# Varying a nanobody against a DUF4279 domain-containing protein

The starting design is a 118-residue nanobody that sits across the strands and loops of a DUF4279 domain-containing protein, using all three CDR loops and part of its framework.

Target: MSVSIYYSARRTTPLTAAESATVERIVAARAETFPYDDEEGPYLYGPGDDGDDGILAGSTKLPGGDPGRWLPVTAHVLDSVTELRRAVGGAQWHVHMDDLDVPWDETEGYALPGMRDEALAAELGGLCDTSGTQDG

Starting nanobody: EVKLVESGGGLVQPGGSLRLSCAASGFKFYLMDFGWYRQTPGKQRDLVADISIRGSDNYGDSVKGRFTISRDNTKNTVYLQMNSLKPEDTAVYYCAAKNAIIDIKEYWGQGTQVTVSS

Co-folded model of the target and the binder:
């Protein structure tokens, strides 16, 4: 299957009304800055089926047909989830790309090595023949 | 317990059509990504098509334009519409599911045989 970013949070207490309003504001703002009309941006489905402790859940399917879009979409989604995590305290977050856990850093948030490297992004944008043919 | 059951396979002439179904149970269907794979004897399973929770689809190059994956959350079923079938589409077709939000495990059906022959 294609590669996706999955993001979820668990907490024994539900979101407060203030937290829910903040979460909605963050998602709306990030949708406004998402760079593509025809790719998946950050999105929350609700807490899901993983017991009573789930408070947030969502996913984003990464671009399969345009390697030049992969890094911008990944960075935007990970930055969006970073903002959500910082707004919802006391929760256990799980963010992963298929089987790969995305590391959390207290300063940088969710980031992959080289995610913001302009030279690497240019190089990856030029490697279109390998990312468009794999299932993720 | 997650269960996936494929159906709709069979024998069809070249140029014909078939619609495969994958009935899913034992989990929340709307939280799953799904895919169709196919396998011929002695080869690895190849991705045919996949569809995200949000309905975004993707296809293997050899089936693009001929096959369509879809999902119906009200019936807990994933479909593969196969048009303009060719003898090289002959394989066992497997439904697969992944719920990475809850569990990173992939779940597989038993497969359904598709044979394209005159």
């Amino acid at each position: 299957m294609s590669v996706s970013i999955y993001y979820s949070a668990r907490r024994t207490t539900p979101l407060t009304a203030a937290e829910s309003a903040t979460v909605e504001r963050i998602v709306a703002a990030r949708a406004e800055t998402f760079p593509y009309d025809d790719e998946e941006g950050p999105y929350l489905y609700g807490p899901g089926d993983d017991g009573d402790d789930g408070i947030l859940a969502g996913s984003t399917k990464l671009p399969g047909g345009d390697p030049g879009r992969w890094l911008p979409v990944t960075a935007h989604v990970l930055d969006s989830v970073t903002e959500l995590r910082r707004a919802v305290g006391g929760a256990q977050w799980h963010v992963h790309m298929d089987d790969l856990d995305v590391p959390w850093d207290e300063t940088e948030g969710y980031a992959l090595p080289g995610m913001r490297d302009e030279a690497l992004a240019a190089e990856l944008g030029g490697l279109c023949d390998t990312s468009g043919t794999q299932d993720g | 317990e997650v269960k996936l059951v494929e159906s709709g396979g069979g024998l069809v002439q070249p140029g014909g059509s078939l619609r495969l179904s994958c009935a899913a149970s034992g989990f929340k269907f709307y939280l799953m990504d799904f895919g169709w794979y196919r396998q011929t004897p002695g080869k690895q399973r190849d991705l045919v098509a996949d569809i995200s929770i949000r309905g975004s689809d993707n296809y293997g190059d050899s089936v693009k334009g001929r096959f369509t994956i879809s999902r119906d959350n009200t019936k807990n079923t994933v479909y593969l519409q196969m048009n303009s079938l060719k003898p090289e589409d002959t394989a066992v077709y497997y439904c697969a599911a992944k719920n990475a939000i809850i569990d990173i495990k992939e779940y597989w059906g038993q497969g359904t045989q598709v044979t394209v022959s005159s």

Numbering runs sequentially along each chain, and residues belong to the nanobody unless marked as the target's. Y37, L47, D50 and K98 surround target M1. CDR2 meets target E40, Y43, Y45 and K61, CDR1 reaches target D49, and CDR3 lies over target Y6.

Every structure and outcome here is a computed view of the interface, not a laboratory measurement. Each mutant is made from, and compared with, the best design so far, called the working design.

## D57K and A100T

D57 in CDR2 grazes target K61, while A100 in CDR3 rests on target Y6 and hydrogen-bonds through its backbone to target H96. Is D57K with A100T deleterious to binding?

Yes, it is predicted to be. The mutant has no reliable pose, so its contacts cannot show whether the charge reversal or the branched threonine is responsible.

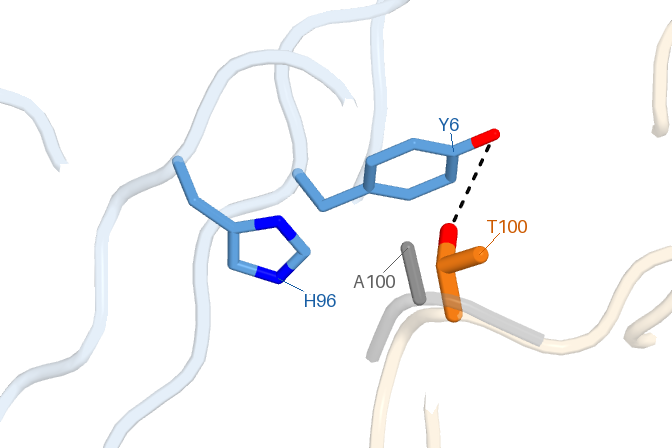
A100T beside target Y6 and H96, with the old side chain gray, the new one orange and target residues blue. Each close-up shows one of several predicted models, with close polar atoms joined by dashes; the text follows the consensus of the predictions, so the two can differ.

## D50W and N58D

In CDR2, D50 lies against target M1, hydrogen-bonds to target S2 and forms a salt bridge with target K61. N58 only brushes the latter two. Do D50W and N58D do anything to binding at all?

Yes, they weaken predicted binding, and the placement becomes uncertain. Tryptophan may be too bulky for this polar spot, though N58D could contribute.

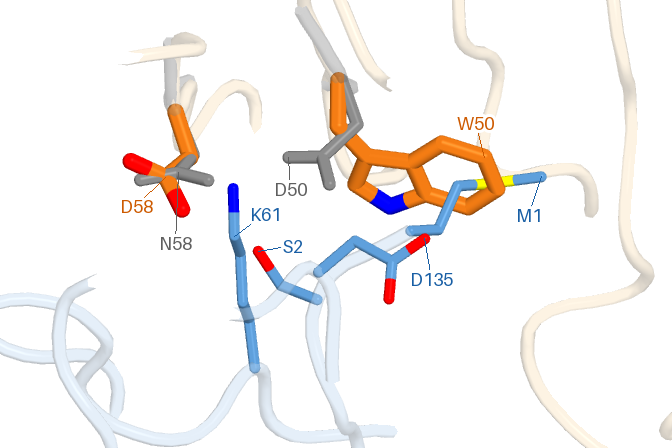
D50W and N58D overlaid on the working design's pose, near target M1, S2 and K61.

## G35R

G35 in CDR1 has no side chain and scarcely reaches target M1. Does G35R help or hurt?

It hurts in the prediction, which finds no convincing pose. Arginine probably needs more room than the residues gathered around target M1 can spare.

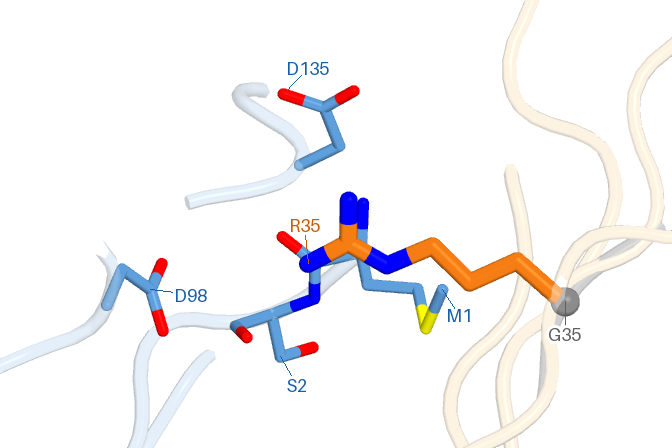
G35R overlaid on the working design's pose, near target M1, S2 and D98.

## D50Y and I101T

D50 contacts target M1, S2 and K61, and I101 in CDR3 nestles against target Y6, Y45 and A57. Is the mutant with D50Y and I101T predicted to improve on the working design?

No, it is a step backward, without a dependable pose. Tyrosine may crowd position 50, or the smaller, more polar threonine may cover the target's aromatic rings poorly.

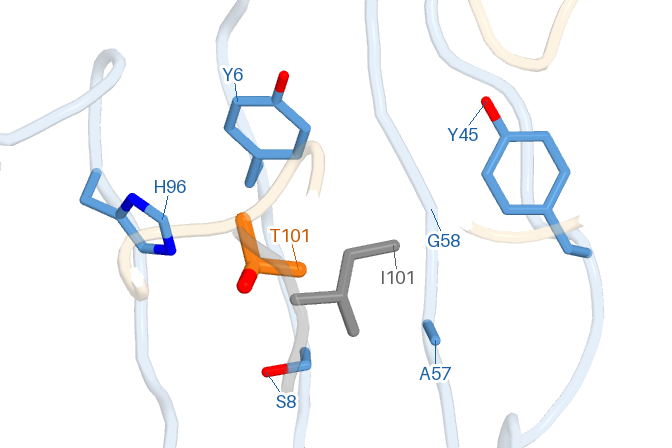
I101T overlaid on the working design's pose, near target Y6, Y45 and A57.

## Y30R and E106L

Neither Y30 in CDR1 nor E106 in CDR3 keeps up any contact with the target. Do Y30R and E106L reduce how well the nanobody holds on?

No, the predicted hold becomes far firmer, and both substitutions enter the working design. R30 lies against target D49 and forms a salt bridge with it, L106 grazes target M1, and K98 gains a hydrogen bond to the backbone of target S2. The new charge pair is a plausible reason, though removing a glutamate near an acidic target may also help.

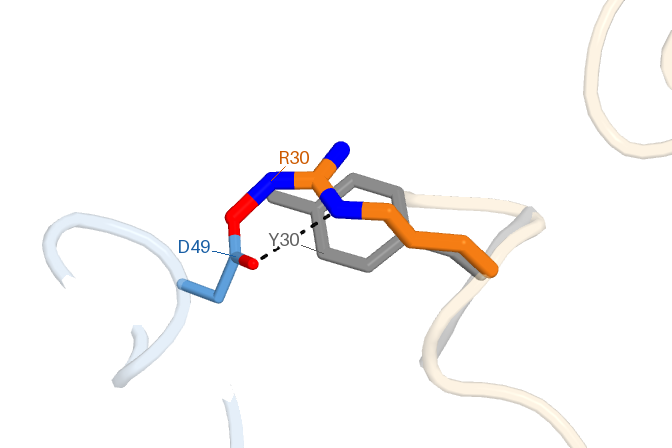
Y30R beside target D49.

## L31T and D50V

L31 in CDR1 now leans on target Y45 and D49, while D50 touches target M1 and hydrogen-bonds to target S2. Are L31T and D50V deleterious?

Yes, severely so in the prediction, and no trustworthy pose emerges. Valine's side chain cannot make aspartate's hydrogen bonds, and threonine offers less nonpolar surface than leucine. Either loss could matter.

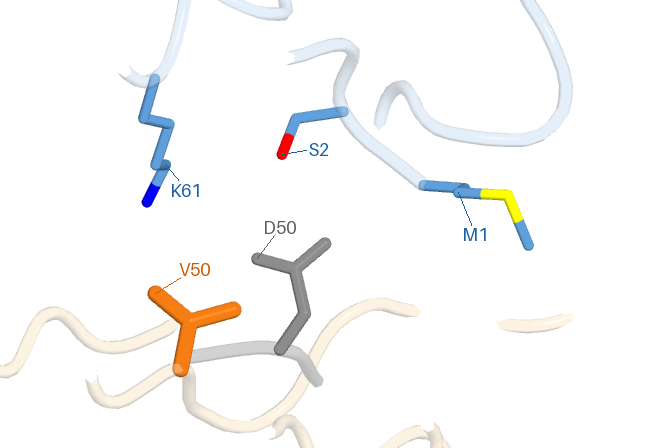
D50V beside target M1, S2 and K61.

## S56D and A96L

S56 in CDR2 touches target E40 and hydrogen-bonds to it, and A96 in CDR3 just reaches target M1. Do S56D and A96L affect binding at all?

Yes, they greatly weaken predicted binding and leave the pose unresolved. Aspartate would put a negative charge beside the target's glutamate, while leucine may crowd the space near target M1.

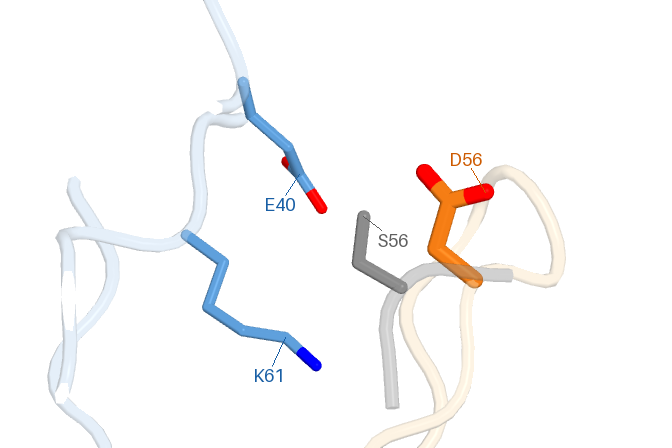
S56D beside target E40 and K61.

## K28Y and A96F

K28 in CDR1 hydrogen-bonds to the backbone of target G48, and A96 makes glancing contact with target M1. Do K28Y and A96F help or hurt?

They hurt predicted binding badly, with no clear placement for the mutant. Losing a positive charge beside an acidic loop could be costly, as could fitting a ring where a methyl group sat.

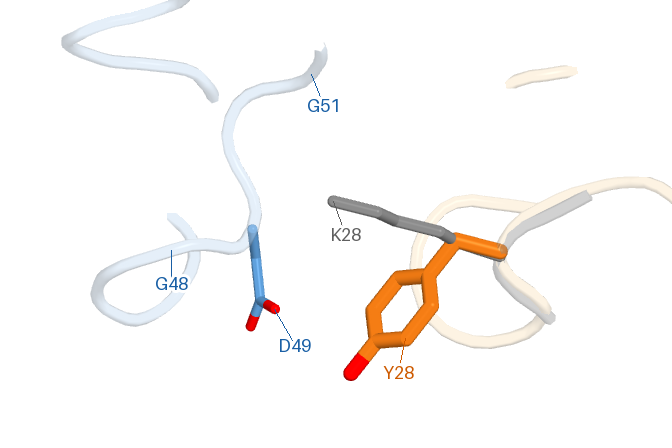
K28Y overlaid on the working design's pose, near target G48, D49 and G51.

## K98R

K98 in CDR3 lies along target M1, hydrogen-bonds to the backbone of target S2 and forms a salt bridge with target D98. Is K98R predicted to be an improvement?

No, it is a step backward. Arginine keeps the salt bridge and the contact with target M1, but the hydrogen bond disappears, as does Y37's packing against that methionine. With the charge unchanged, arginine's longer reach and broader tip are the likely problem.

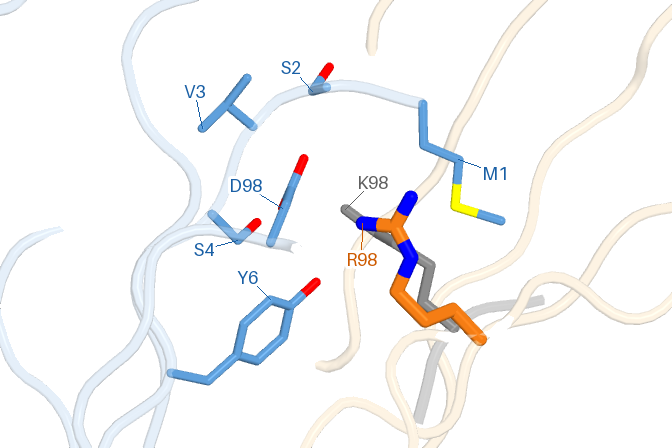
K98R beside target M1, S2 and D98.

## N58F

N58 makes only a faint contact with target S2. Does N58F loosen the nanobody's hold?

No, the modelled hold becomes firmer, and F58 joins the working design. Its ring settles on target G64. Elsewhere, K28 gains a salt bridge with target D49 and the S56 backbone bonds to target K61, while D33 loses its hydrogen bond to target Y6. Glycine leaves a loop's backbone exposed, which probably gives the flat ring a good surface to rest on.

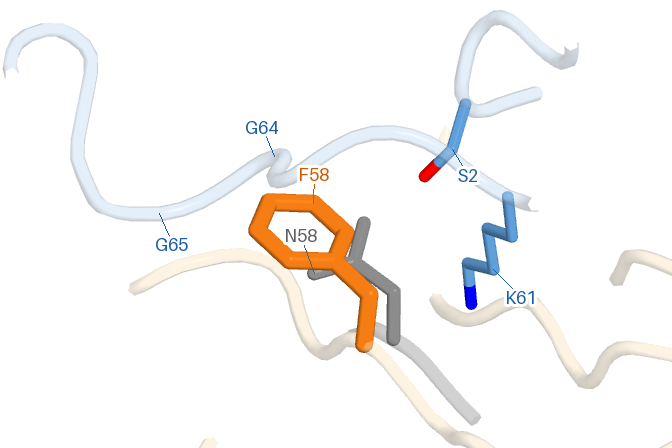
N58F beside target S2, K61, G64 and G65.

## R30Y

R30 forms a salt bridge with target D49. Is R30Y, which restores the starting residue, deleterious?

Yes, predicted binding falls sharply. Tyrosine makes no lasting contact, and K28, L31 and I53 lose contacts with target G48, D49 and Y43 respectively, although D33 regains its bond to target Y6. This single substitution isolates the value of R30, whose charge pair seems to steady the neighbouring contacts too.

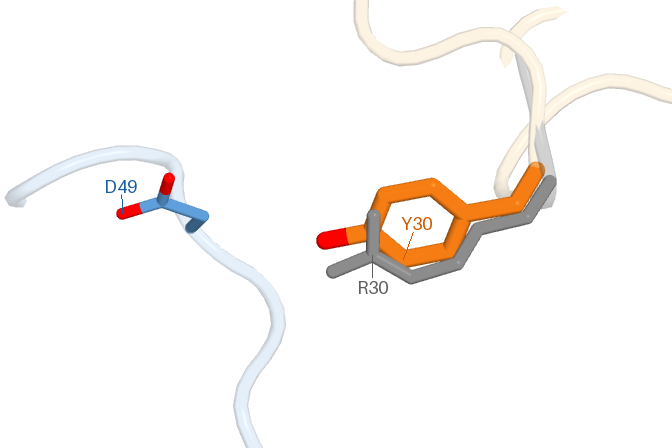
R30Y beside target D49.

## R54S

R54 in CDR2 lies against target E40 and Y43, forms a salt bridge with that glutamate and hydrogen-bonds to the backbone of target G41. Does R54S do anything to binding?

Yes, it weakens predicted binding greatly. There is no reliable pose to explain why, though a small polar side chain may be a poor partner for the ring of target Y43.

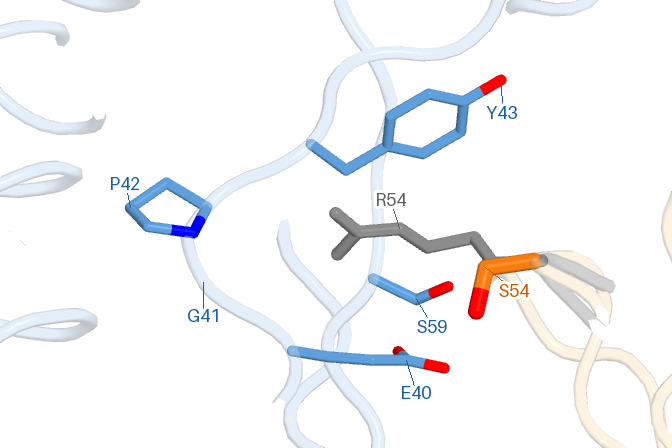
R54S overlaid on the working design's pose, near target E40, G41 and Y43.

## M32A and R54A

M32 in CDR1 has no persistent target contact, while R54 engages target E40, G41 and Y43. Do M32A and R54A help or hurt?

They help predicted binding, and the working design takes both. A32 still makes no steady contact, and A54 keeps the packing against target E40 and Y43 without arginine's polar bonds. D33 gains hydrogen bonds to target S4 and Y6, and R30 packs against target D49 again. K28 loses its bonds to target G48 and D49, and D50 its salt bridge with target K61.

Arginine is therefore dispensable at position 54 in this setting. Alanine may suit the patch better than serine does, or M32A may let CDR1 settle differently, but the pair does not separate these effects.

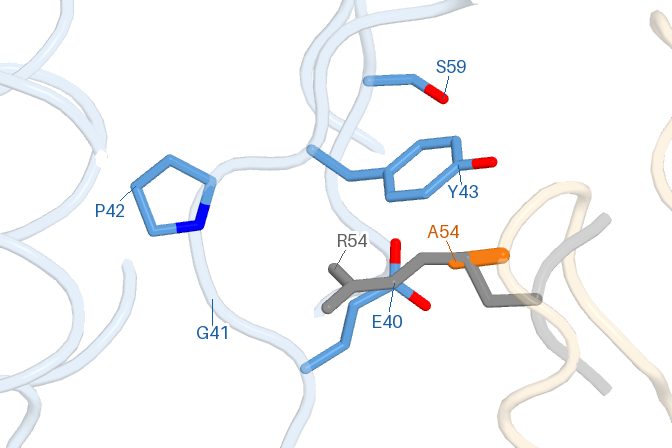
R54A beside target E40, G41 and Y43.

## A54H and A96L

A54 rests on target E40 and Y43, and A96 skims target M1. Is the mutant with A54H and A96L predicted to beat the working design?

No, it is a large step backward. H54 keeps alanine's contacts, reaches target Y45 and hydrogen-bonds to target S59, and D50 regains its salt bridge with target K61. L96 still only skims target M1, while L106 loses its packing there. The contacts do not readily explain so large a drop, though disturbance around that methionine is one possibility.

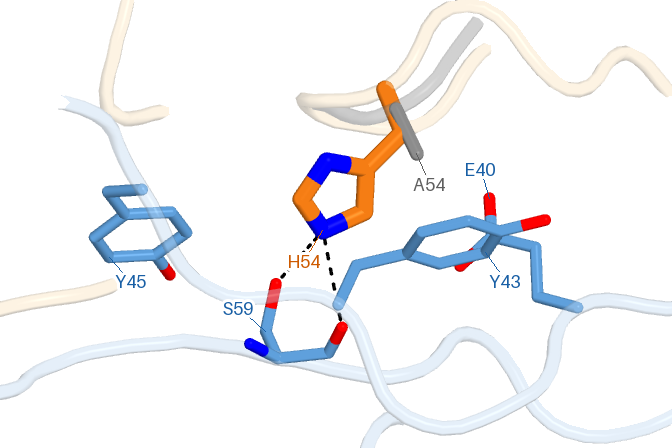
A54H beside target E40, Y43, Y45 and S59.

## A100Y

A100 presents its methyl group to target Y6. Does A100Y reduce the hold on the target?

No, the predicted hold is about the same, and the working design keeps alanine. Y100 touches target Y6 and H96 and hydrogen-bonds to target S8. These additions may merely offset the cost of accommodating a larger side chain.

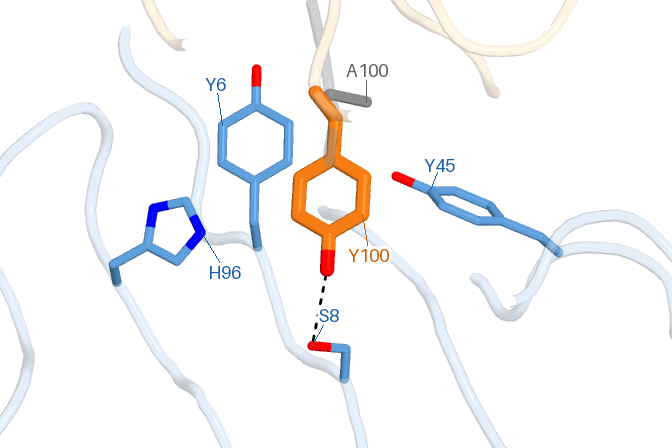
A100Y beside target Y6, S8 and H96.

## S52D

S52 in CDR2 hydrogen-bonds to target E40 and sits against target K61. Is S52D deleterious?

Yes, it is predicted to be strongly deleterious, and no convincing pose remains. Swapping a hydrogen-bond donor for a carboxylate probably repels target E40, which the nearby lysine apparently cannot make up for.

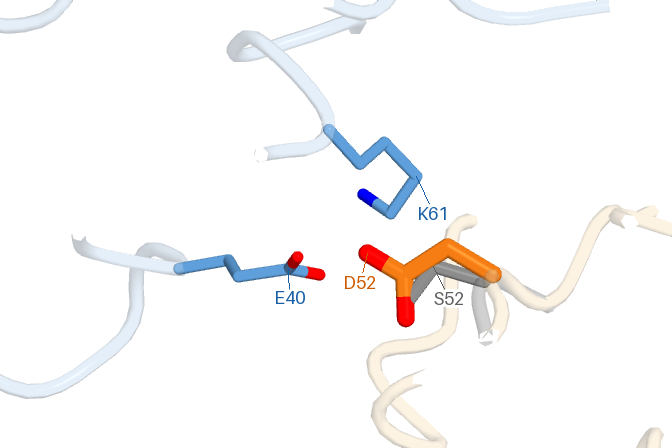
S52D overlaid on the working design's pose, near target E40 and K61.

## K28Y and S56K

K28 now only brushes target G48, while S56 still touches and hydrogen-bonds to target E40. Do K28Y and S56K make any difference to binding?

Yes, predicted binding is much weaker and the placement uncertain. Lysine complements glutamate in charge but may be too long to replace serine's close hydrogen bond. K28Y could also share the blame.

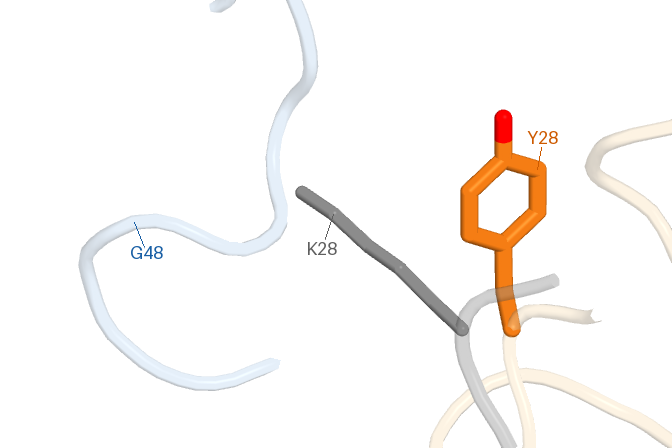
K28Y overlaid on the working design's pose, near target G48.

## The resulting design

The best design carries Y30R, M32A, R54A, N58F and E106L. It is predicted to bind far better than the start, and its interface is modelled with confidence.

Final nanobody: EVKLVESGGGLVQPGGSLRLSCAASGFKFRLADFGWYRQTPGKQRDLVADISIAGSDFYGDSVKGRFTISRDNTKNTVYLQMNSLKPEDTAVYYCAAKNAIIDIKLYWGQGTQVTVSS

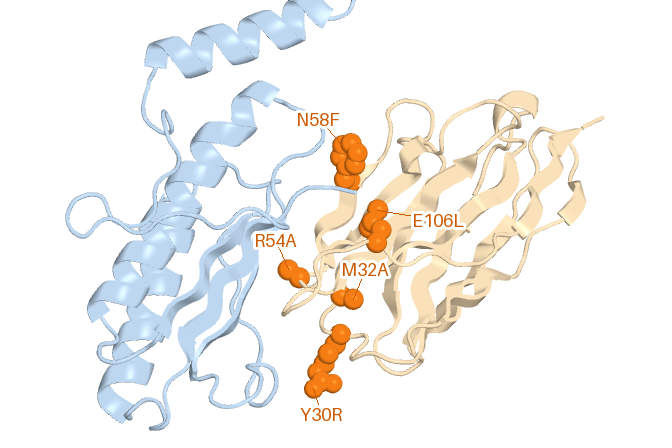
The whole final complex, with the target pale blue, the nanobody pale orange and side chains that differ from the start as orange spheres.

## What this target wants from a binder

The predictions favor arginine at position 30, paired with target D49, and an aromatic ring at 58, lying on target G64 and G65. Single substitutions support both choices.

Around target M1 and S2, they favor a close fit: nonpolar surface from Y37, L47 and L106, hydrogen bonds from D50, and lysine rather than arginine at 98, which also pairs with target D98. Positions 35 and 96 appear best kept small. Every mutant that alters D50 or A96 fares worse, although each carries a second substitution.

Beside target E40, the favored residues are small hydrogen-bond donors, S52 and S56. At 54, alanine does well alongside M32A, whereas serine alone and histidine with A96L do badly. L31, I53, A100 and I104 supply nonpolar cover for target Y45 and Y6, and D33 hydrogen-bonds to target S4 and Y6.

The predictions argue against negative charge near target E40 and bulky side chains in the tight positions near target M1. They also caution against adding contacts for their own sake, since tyrosine at 100 touches more of the target and fares no better than alanine.